The starting design is an antibody Fv directed at a MORN repeat variant from Pseudomonadota.

Target sequence: MQGKTRYANGQPVFRQEDELLTYYFKTGLKKAQGRSVAGVMQGEWLFWRETGELWQIGHFRDGVKHGDWLRLARDGSVEKRETFAEGKAVRGAAP

Starting design: VH: QVQLVQSGAEVKKPGASVKVSCKGSGYRESLDPIHWVRQAPGQRLEWIGEINPFFIIPRYNQKFKGRVTLTVDISASTAYMELSSLRSEDTAVYYCARILEPTGTIDIWGQGTLVTVSS VL: DVVMTQSPLSLPVTPGEPASISCRSSQSLLNSTGESDLNWYLQKPGQSPQLLIYGASYRVSGVPDRFSGSGSGTDFTLKISRVEAEDVGVYYCMQDRTRPLTFGQGTKVEIK

Co-folded model of the target and the binder:
């Protein structure tokens, strides 16, 4: 087991349903969600702030950051865009 | 400016365990791993492992697998490294370290924790 | 494991003169964008390591421009154009291309 499966209050830290893996805050609100195959994150992942608004949209390939990553302001506007290759931000990439 | 503060020096006997803490900030909002590295006297730096504080998923250097456990307490903003079955060869300064943008690599280091293992 | 080999291991320098440190890796550090996952650290006496150069050639903000990194793939160089007294310490290269992360032996730079 890669750490605790429940918070002290009994709330699940995560649930796996088929390939969909959902992480939760102690409050029960979604923290992150995306596809995980054999324990390896793949494709698009969504991340939420503790207050419930979307925080980041990004991608994984073979368990590492890959492709476009967006960080959102609390009002939903895009604050930052990054592109990743093999877990590292691509340096010097033209917009 | 101070990002990572580690627990104090430890003296242990062979066969014992040690747990080093690493207090920081922003663990709740970080998708980047916290790393652990040691430096034995006169030796090069050696990577022990890493733990993702968001997903709480550790990865270990195979050399230490079975003896090292990495954990994070998000509410206390503290990462921990526990090393068991200590030997004299484990005498070293143990560092926690963290990635900060834009470098994409280990950038911020704790002050180090000396662990001395002697009979 | 990727083996990182530095030379020289000891480098006494006269203040104001240049210094050059070599780092070689046993495997290519090129990533999919054509950059190399090679980093340089300085550990000053009694201190934790500090990052100087990342991605082989990118200087960390605040690091003086007398420090420069070059190289690609398996051969890398850190240069200090004019060594100052504050530059003494042990320099390490580190690769973060693959796990485990591995460091070179270190190069001790000191004023002669």
């Amino acid at each position: 087991m890669q750490g605790k499966t429940r918070y002290a209050n009994g709330q699940p830290v995560f649930r796996q349903e088929d390939e969909l893996l959902t992480y939760y805050f102690k409050t029960g609100l979604k923290k992150a969600q995306g596809r995980s195959v054999a324990g390896v994150m793949q494709g698009e992942w969504l991340f939420w702030r503790e207050t419930g608004e979307l925080w980041q949209i990004g991608h994984f390939r073979d368990g590492v950051k890959h492709g476009d990553w967006l960080r959102l302001a609390r009002d939903g506007s895009v604050e930052k865009r990054e592109t990743f290759a093999e877990g590292k931000a691509v340096r010097g990439a033209a917009p | 400016q101070v990002q990572l503060v580690q627990s104090g020096a430890e003296v242990k006997k062979p066969g014992a365990s040690v747990k080093v803490s690493c207090k920081g900030s922003g663990y709740r909002e970080s998708l980047d791993p916290i790393h652990w590295v040691r430096q034995a006297p006169g030796q090069r730096l050696e990577w022990i492992g890493e733990i993702n504080p968001f997903f709480i998923i550790p990865r270990y250097n195979q050399k230490f697998k079975g003896r090292v456990t990495l954990t994070v307490d998000i509410s206390a903003s503290t990462a921990y490294m526990e090393l068991s079955s200590l030997r004299s060869e484990d005498t070293a300064v143990y560092y926690c370290a963290r990635i900060l943008e834009p470098t994409g690599t280990i950038d911020i280091w704790g002050q180090g924790t000396l662990v001395t293992v002697s009979s | 494991d990727v083996v990182m080999t530095q030379s020289p291991l000891s480098l006494p320098v006269t203040p104001g003169e240049p210094a050059s440190i070599s780092c070689r890796s046993s495997q290519s550090l090129l990533n999919s964008t054509g950059e190399s996952d090679l980093n340089w650290y300085l550990q000053k006496p009694g201190q934790s390591p500090q990052l100087l150069i990342y991605g082989a050639s990118y200087r960390v903000s605040g690091v003086p421009d007398r420090f420069s990194g070059s190289g690609s793939g398996t051969d890398f160089t850190l240069k200090i154009s004019r060594v100052e007294a504050e530059d003494v310490g042990v320099y390490y290269c580190m690769q973060d291309r693959t796990r485990p992360l591995t460091f070179g032996q270190g190069t001790k730079v000191e004023i002669k």

All structures and effects on binding are a prediction model's presumably reasonable guesses, not measurements. Numbering is sequential along each chain; HC and LC mark the binder's heavy and light chains.

HC L31, F54 and F55 rest on target strands rich in aromatics, including Y23, W45, F47, W55 and W69, while HC E101 pairs with target K80. The light chain meets a target loop carrying E86, K88, V90 and R91. Each mutant is compared with the working design, the best so far.

## Mutant 1

What happens with HC D32W in CDR-H1 and LC D96Y in CDR-L3?

The mutant ranks far lower and is dropped. LC D96 forms a salt bridge with target K88 that tyrosine cannot, and HC D32 grazes target K65. Replacing acids near lysines with bulky rings may be the problem, but the mutant cannot be placed reliably, so its contacts are unknown.

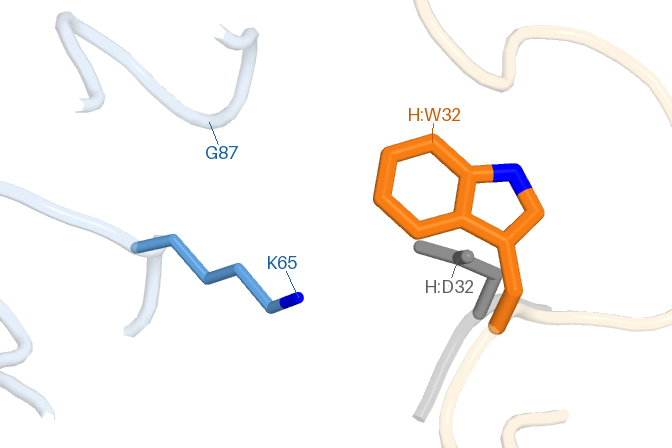
HC D32W laid onto the earlier pose, with the old side chain gray, the new one orange, and target K65 and G87 blue. The close-ups each come from a single predicted structure, whose polar contacts are dashed; a bond that most other predictions lack is treated as absent in the text.

## Mutant 2

How do HC F54N in CDR-H2 and LC Y58H in CDR-L2 fare?

They bring a large predicted loss. HC F54 lies against target K31, A32, F47 and W55, and LC Y58 against target R91. Small, polar asparagine probably suits the aromatic patch poorly, though no dependable pose emerges to show this.

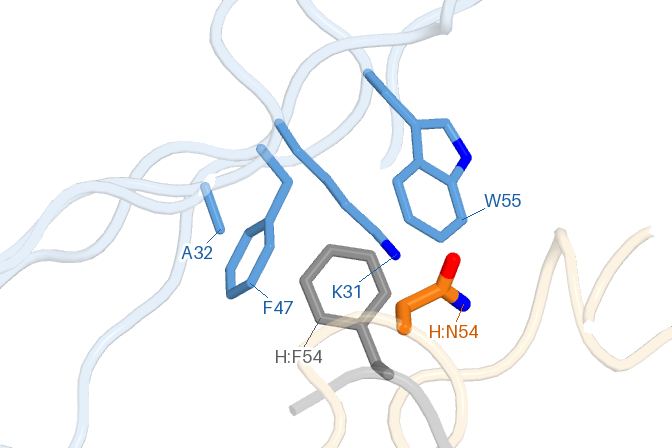
HC F54N with target K31, A32, F47 and W55.

## Mutant 3

What follows from HC L31I in CDR-H1 and HC I56G in CDR-H2?

A weaker binder is expected. HC I31 keeps leucine's contacts and adds target W55, while HC G56 gives up only a faint touch on target Q2. The contacts do not explain the loss; glycine may loosen the loop.

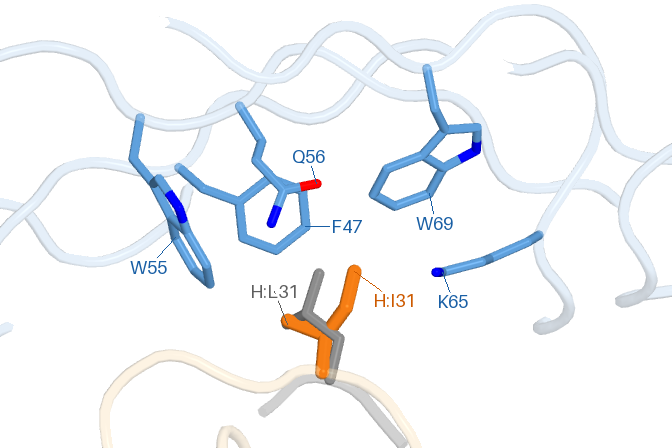
HC L31I with target F47, W55, K65 and W69.

## Mutant 4

Where do HC G104Y in CDR-H3 and LC D37N in CDR-L1 leave the design?

It ranks higher and becomes the working design. Where glycine only brushes target K88, HC Y104 lies against target E82, F84 and A89, hydrogen-bonds to E82 and makes a backbone hydrogen bond with K88. Salt bridges also form from HC D32 to target K65 and HC E101 to target R71. LC N37 loses the bridge to target K88, so tyrosine seems the likelier contributor, though neither substitution is tested alone.

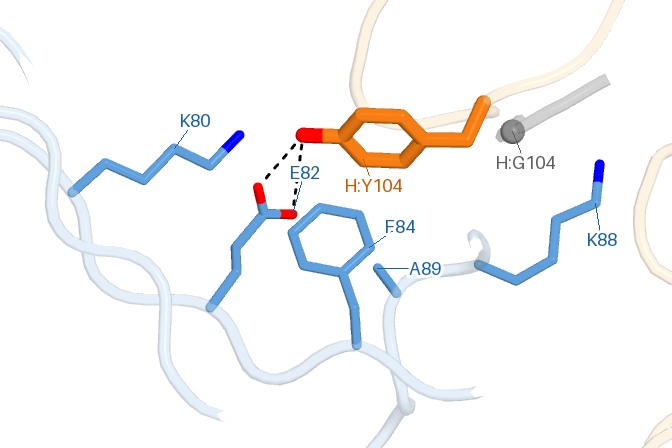
HC G104Y with target E82, F84, K88 and A89.

## Mutant 5

What is the effect of HC S30F in CDR-H1 with HC E101D in CDR-H3?

The predicted effect is about neutral, and the working design stays. HC F30 finds no lasting contact where serine skims target W55. The shorter HC D101 keeps its salt bridge with target K80 but loses the one with R71, which may be dispensable.

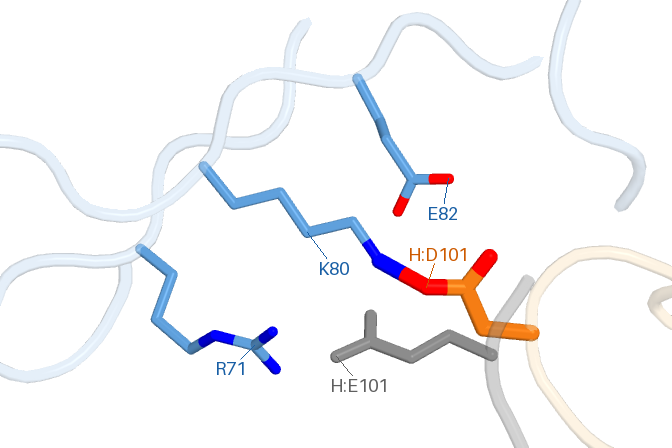
HC E101D with target R71, K80 and E82.

## Mutant 6

What if HC L31I and I56K accompany LC T33A in CDR-L1?

The predicted effect is strongly negative. HC I31 trades target W55 for K65, HC K56 hardly reaches target Q2, and LC A33 stays on target V90. LC R97 loses its salt bridge with target E86, though hydrogen bonds appear elsewhere. These mixed shifts do not explain so large a drop.

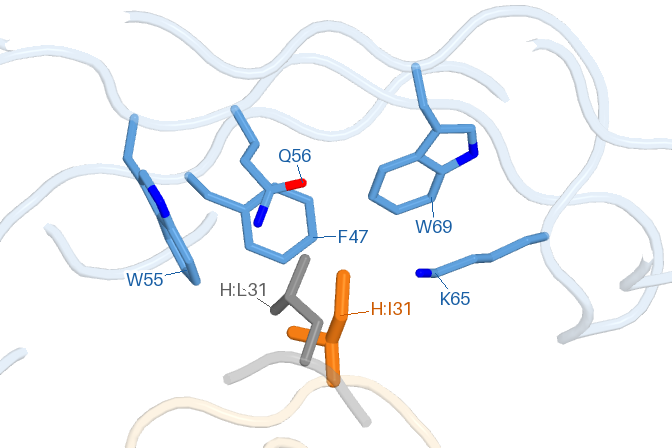
HC L31I beside target F47, W55, K65 and W69.

## Mutant 7

How does the design respond to LC S32H and E35Q, both in CDR-L1?

It ranks lower. LC H32, like serine, touches and hydrogen-bonds to target E86. Neutral LC Q35 loses glutamate's salt bridge and most of its contact with target R91, a possible cause that cannot be separated from the histidine's effect.

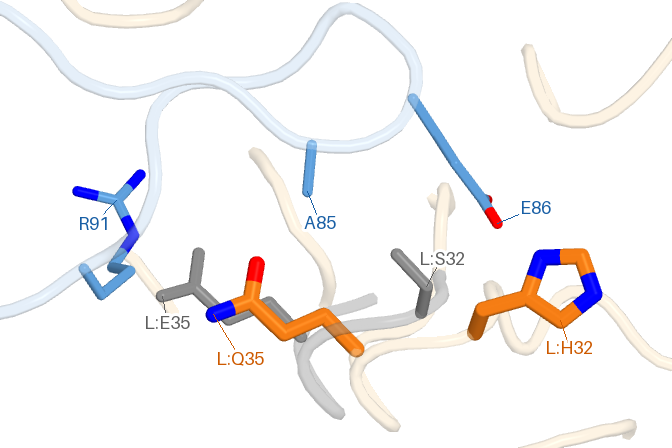
LC S32H and E35Q with target A85, E86 and R91.

## Mutant 8

What comes of HC F54V together with HC Y104L and T105F in CDR-H3?

A much weaker binder is expected. HC V54 keeps its backbone hydrogen bond to target K31 but packs against only F47. HC L104 loses tyrosine's contacts, and HC F105, like threonine, scarcely meets target K88. HC E101 also loses both salt bridges. Removing two well-seated rings probably outweighs the new contacts made by HC P102 and T103.

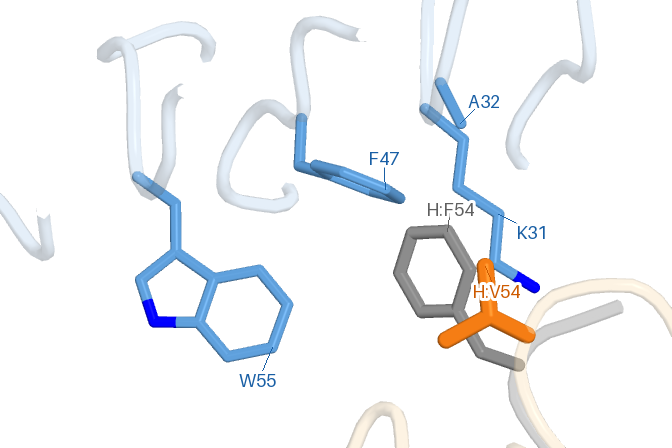
HC F54V with target K31, A32, F47 and W55.

## Mutant 9

How does HC L31W fare alongside LC Y54Q in the framework?

The predicted loss is large. HC W31 keeps target F47 and W69 but exchanges W55 for K65. LC Q54 hydrogen-bonds to target R91 instead of laying a ring against it. Tryptophan may be too bulky, or the arginine may favor an aromatic neighbor.

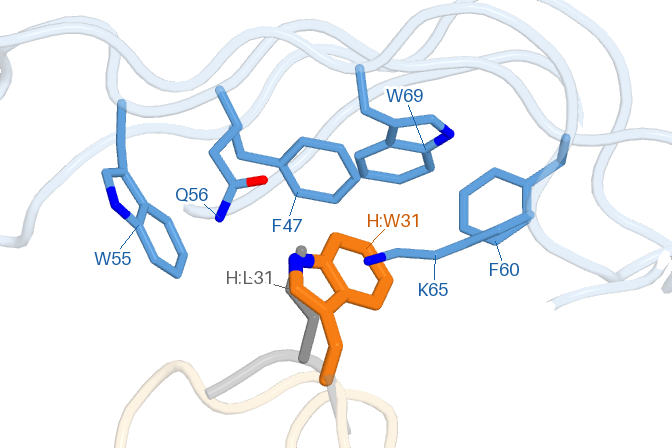
HC L31W with target F47, W55, K65 and W69.

## Mutant 10

What do HC F55M in CDR-H2 and LC S32R do together?

Their predicted effect is negative. HC M55 holds target Y23 and W45 but loses M41 and F47. LC R32 gains a salt bridge with target E86 yet comes close to target R61. Thinner packing or repulsion between the arginines could be responsible.

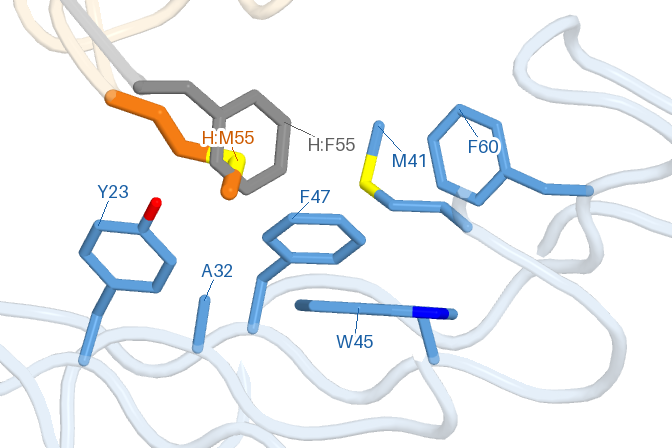
HC F55M with target Y23, M41, W45 and F47.

## Mutant 11

What results from combining HC L31I, HC F55M and LC T33A?

This is a predicted gain, and all three enter the working design. HC I31 adds target K65 to leucine's contacts, HC M55 keeps all of phenylalanine's partners and adds target A32, and LC A33 remains on target V90. HC I57 now reaches target Y23, and HC R59 and T105 hydrogen-bond to target D62 and K88 respectively, although LC E35 loses target R91.

Flexible methionine may let the loop settle closer. Each substitution also appears in a lower-ranking mutant, which casts suspicion on their companions there: HC I56G, HC I56K and LC S32R.

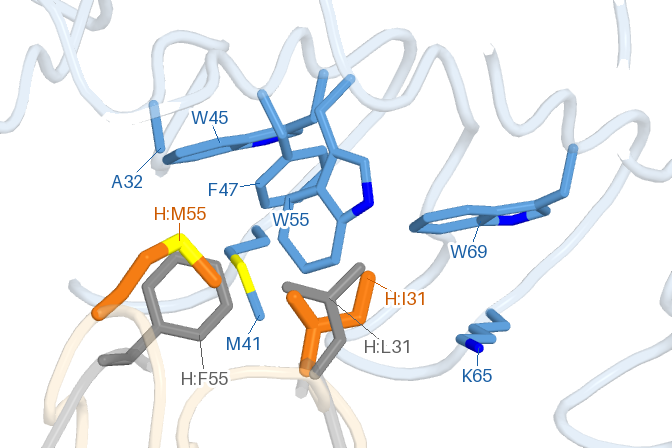
HC F55M and L31I with target A32, M41, F47, W55 and K65.

## Mutant 12

What happens when HC R28S in CDR-H1 joins the reversions HC I31L and M55F?

The mutant ranks lower. HC S28 loses a marginal contact with target E50, HC L31 keeps the same partners, and HC F55 loses target A32. The recently gained contacts of HC I57, R59 and T105 disappear, which may account for the decline.

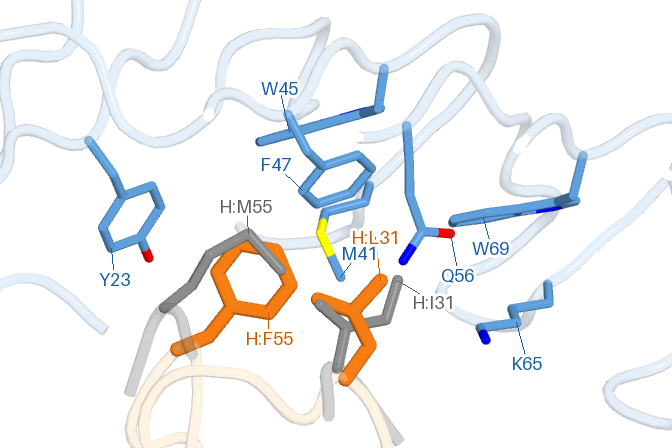
HC M55F and I31L with target Y23, M41, W45, F47 and W69.

## Mutant 13

How do HC E29D in CDR-H1 and HC T105S and D107E in CDR-H3 fare?

The mutant is expected to be a stronger binder and becomes the working design. HC D29 still grazes target W55, HC S105 keeps the hydrogen bond to target K88, and neither acid at HC 107 holds a stable contact. HC F54 regains target A32, but the contacts otherwise offer little explanation.

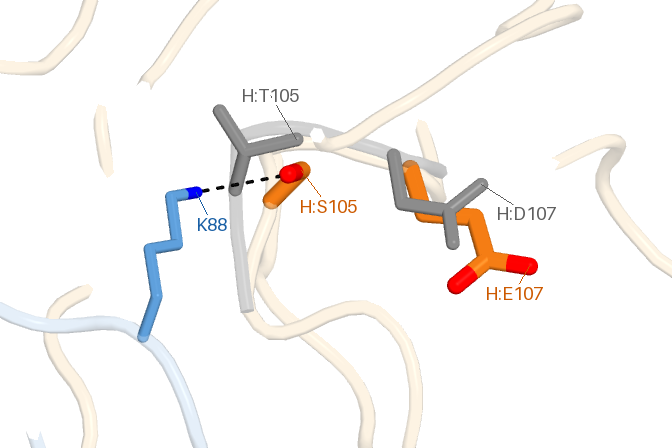
HC T105S and D107E with target K88.

## Mutant 14

What about HC F54L and I57E in CDR-H2, with HC Y104W?

The result is a predicted loss. HC L54 loses target A32 and W55. HC E57 gains a hydrogen bond to target Y23 but leaves the nonpolar M41. HC W104 retains target F84 and A89 without tyrosine's hydrogen bond to E82. Any of these could contribute.

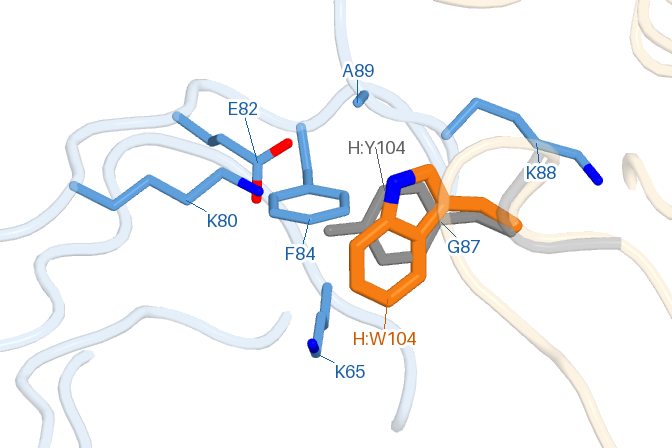
HC Y104W with target E82, F84, K88 and A89.

## Mutant 15

Where do HC S30L, HC I57M and LC N37D leave the design?

It ranks about the same, and none is carried forward. HC L30 loses serine's faint touch on target W55, while HC M57 keeps target Y23 and M41 and adds M1. LC D37 stays against target K88 but loses a hydrogen bond to the E86 backbone. Small gains and losses may cancel.

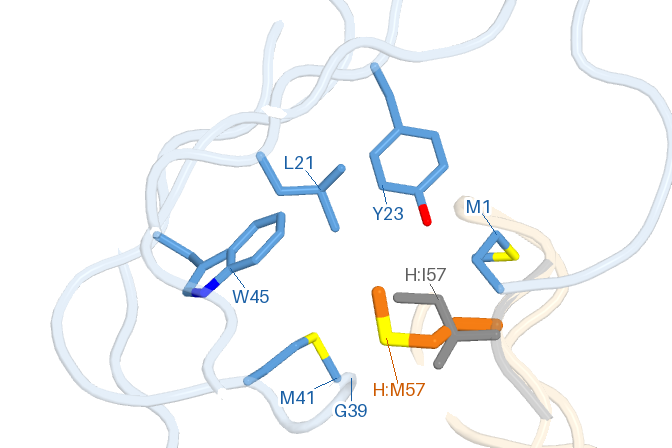
HC I57M with target M1, Y23 and M41.

## What the target favors

Mutant 13 is the best design overall and ranks far higher than the start, with a confidently predicted interface. It carries HC E29D, L31I, F55M, G104Y, T105S and D107E, plus LC T33A and D37N.

Final design: VH: QVQLVQSGAEVKKPGASVKVSCKGSGYRDSIDPIHWVRQAPGQRLEWIGEINPFMIIPRYNQKFKGRVTLTVDISASTAYMELSSLRSEDTAVYYCARILEPTYSIEIWGQGTLVTVSS VL: DVVMTQSPLSLPVTPGEPASISCRSSQSLLNSAGESNLNWYLQKPGQSPQLLIYGASYRVSGVPDRFSGSGSGTDFTLKISRVEAEDVGVYYCMQDRTRPLTFGQGTKVEIK

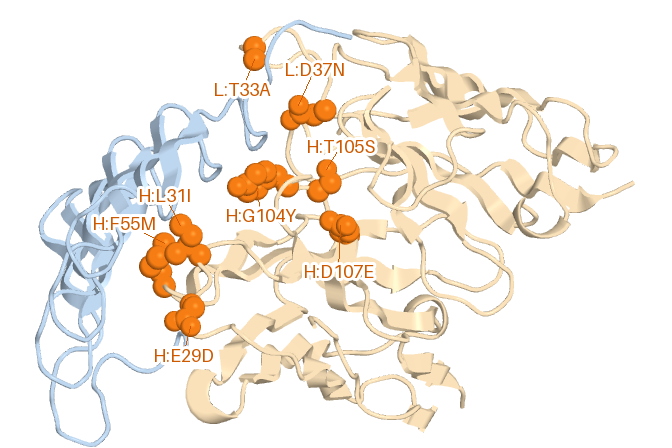
The final complex, with the target pale blue, the binder pale orange, and side chains that differ from the start as orange spheres.

Since substitutions always come in groups, preferences at single positions are inferences. On the target's aromatic strands, the predictions favor nonpolar side chains: phenylalanine at HC 54, with medium-sized I31, M55 and I57 around it. At HC 104 they favor tyrosine, which both covers target F84 and A89 and hydrogen-bonds to E82.

Around this core, the favored design sets acids against the target's basic residues: HC D32 at K65, HC E101 at R71 and K80, and LC D96 at K88. HC S105 offers target K88 a small hydrogen-bonding partner, and the rings of LC Y54 and Y58 rest against target R91.

The predictions argue against smaller side chains at HC 54, bulky rings at HC 31, HC 32 or LC 96, glycine or lysine at HC 56, histidine or arginine at LC 32, and removing the tyrosines beside target R91.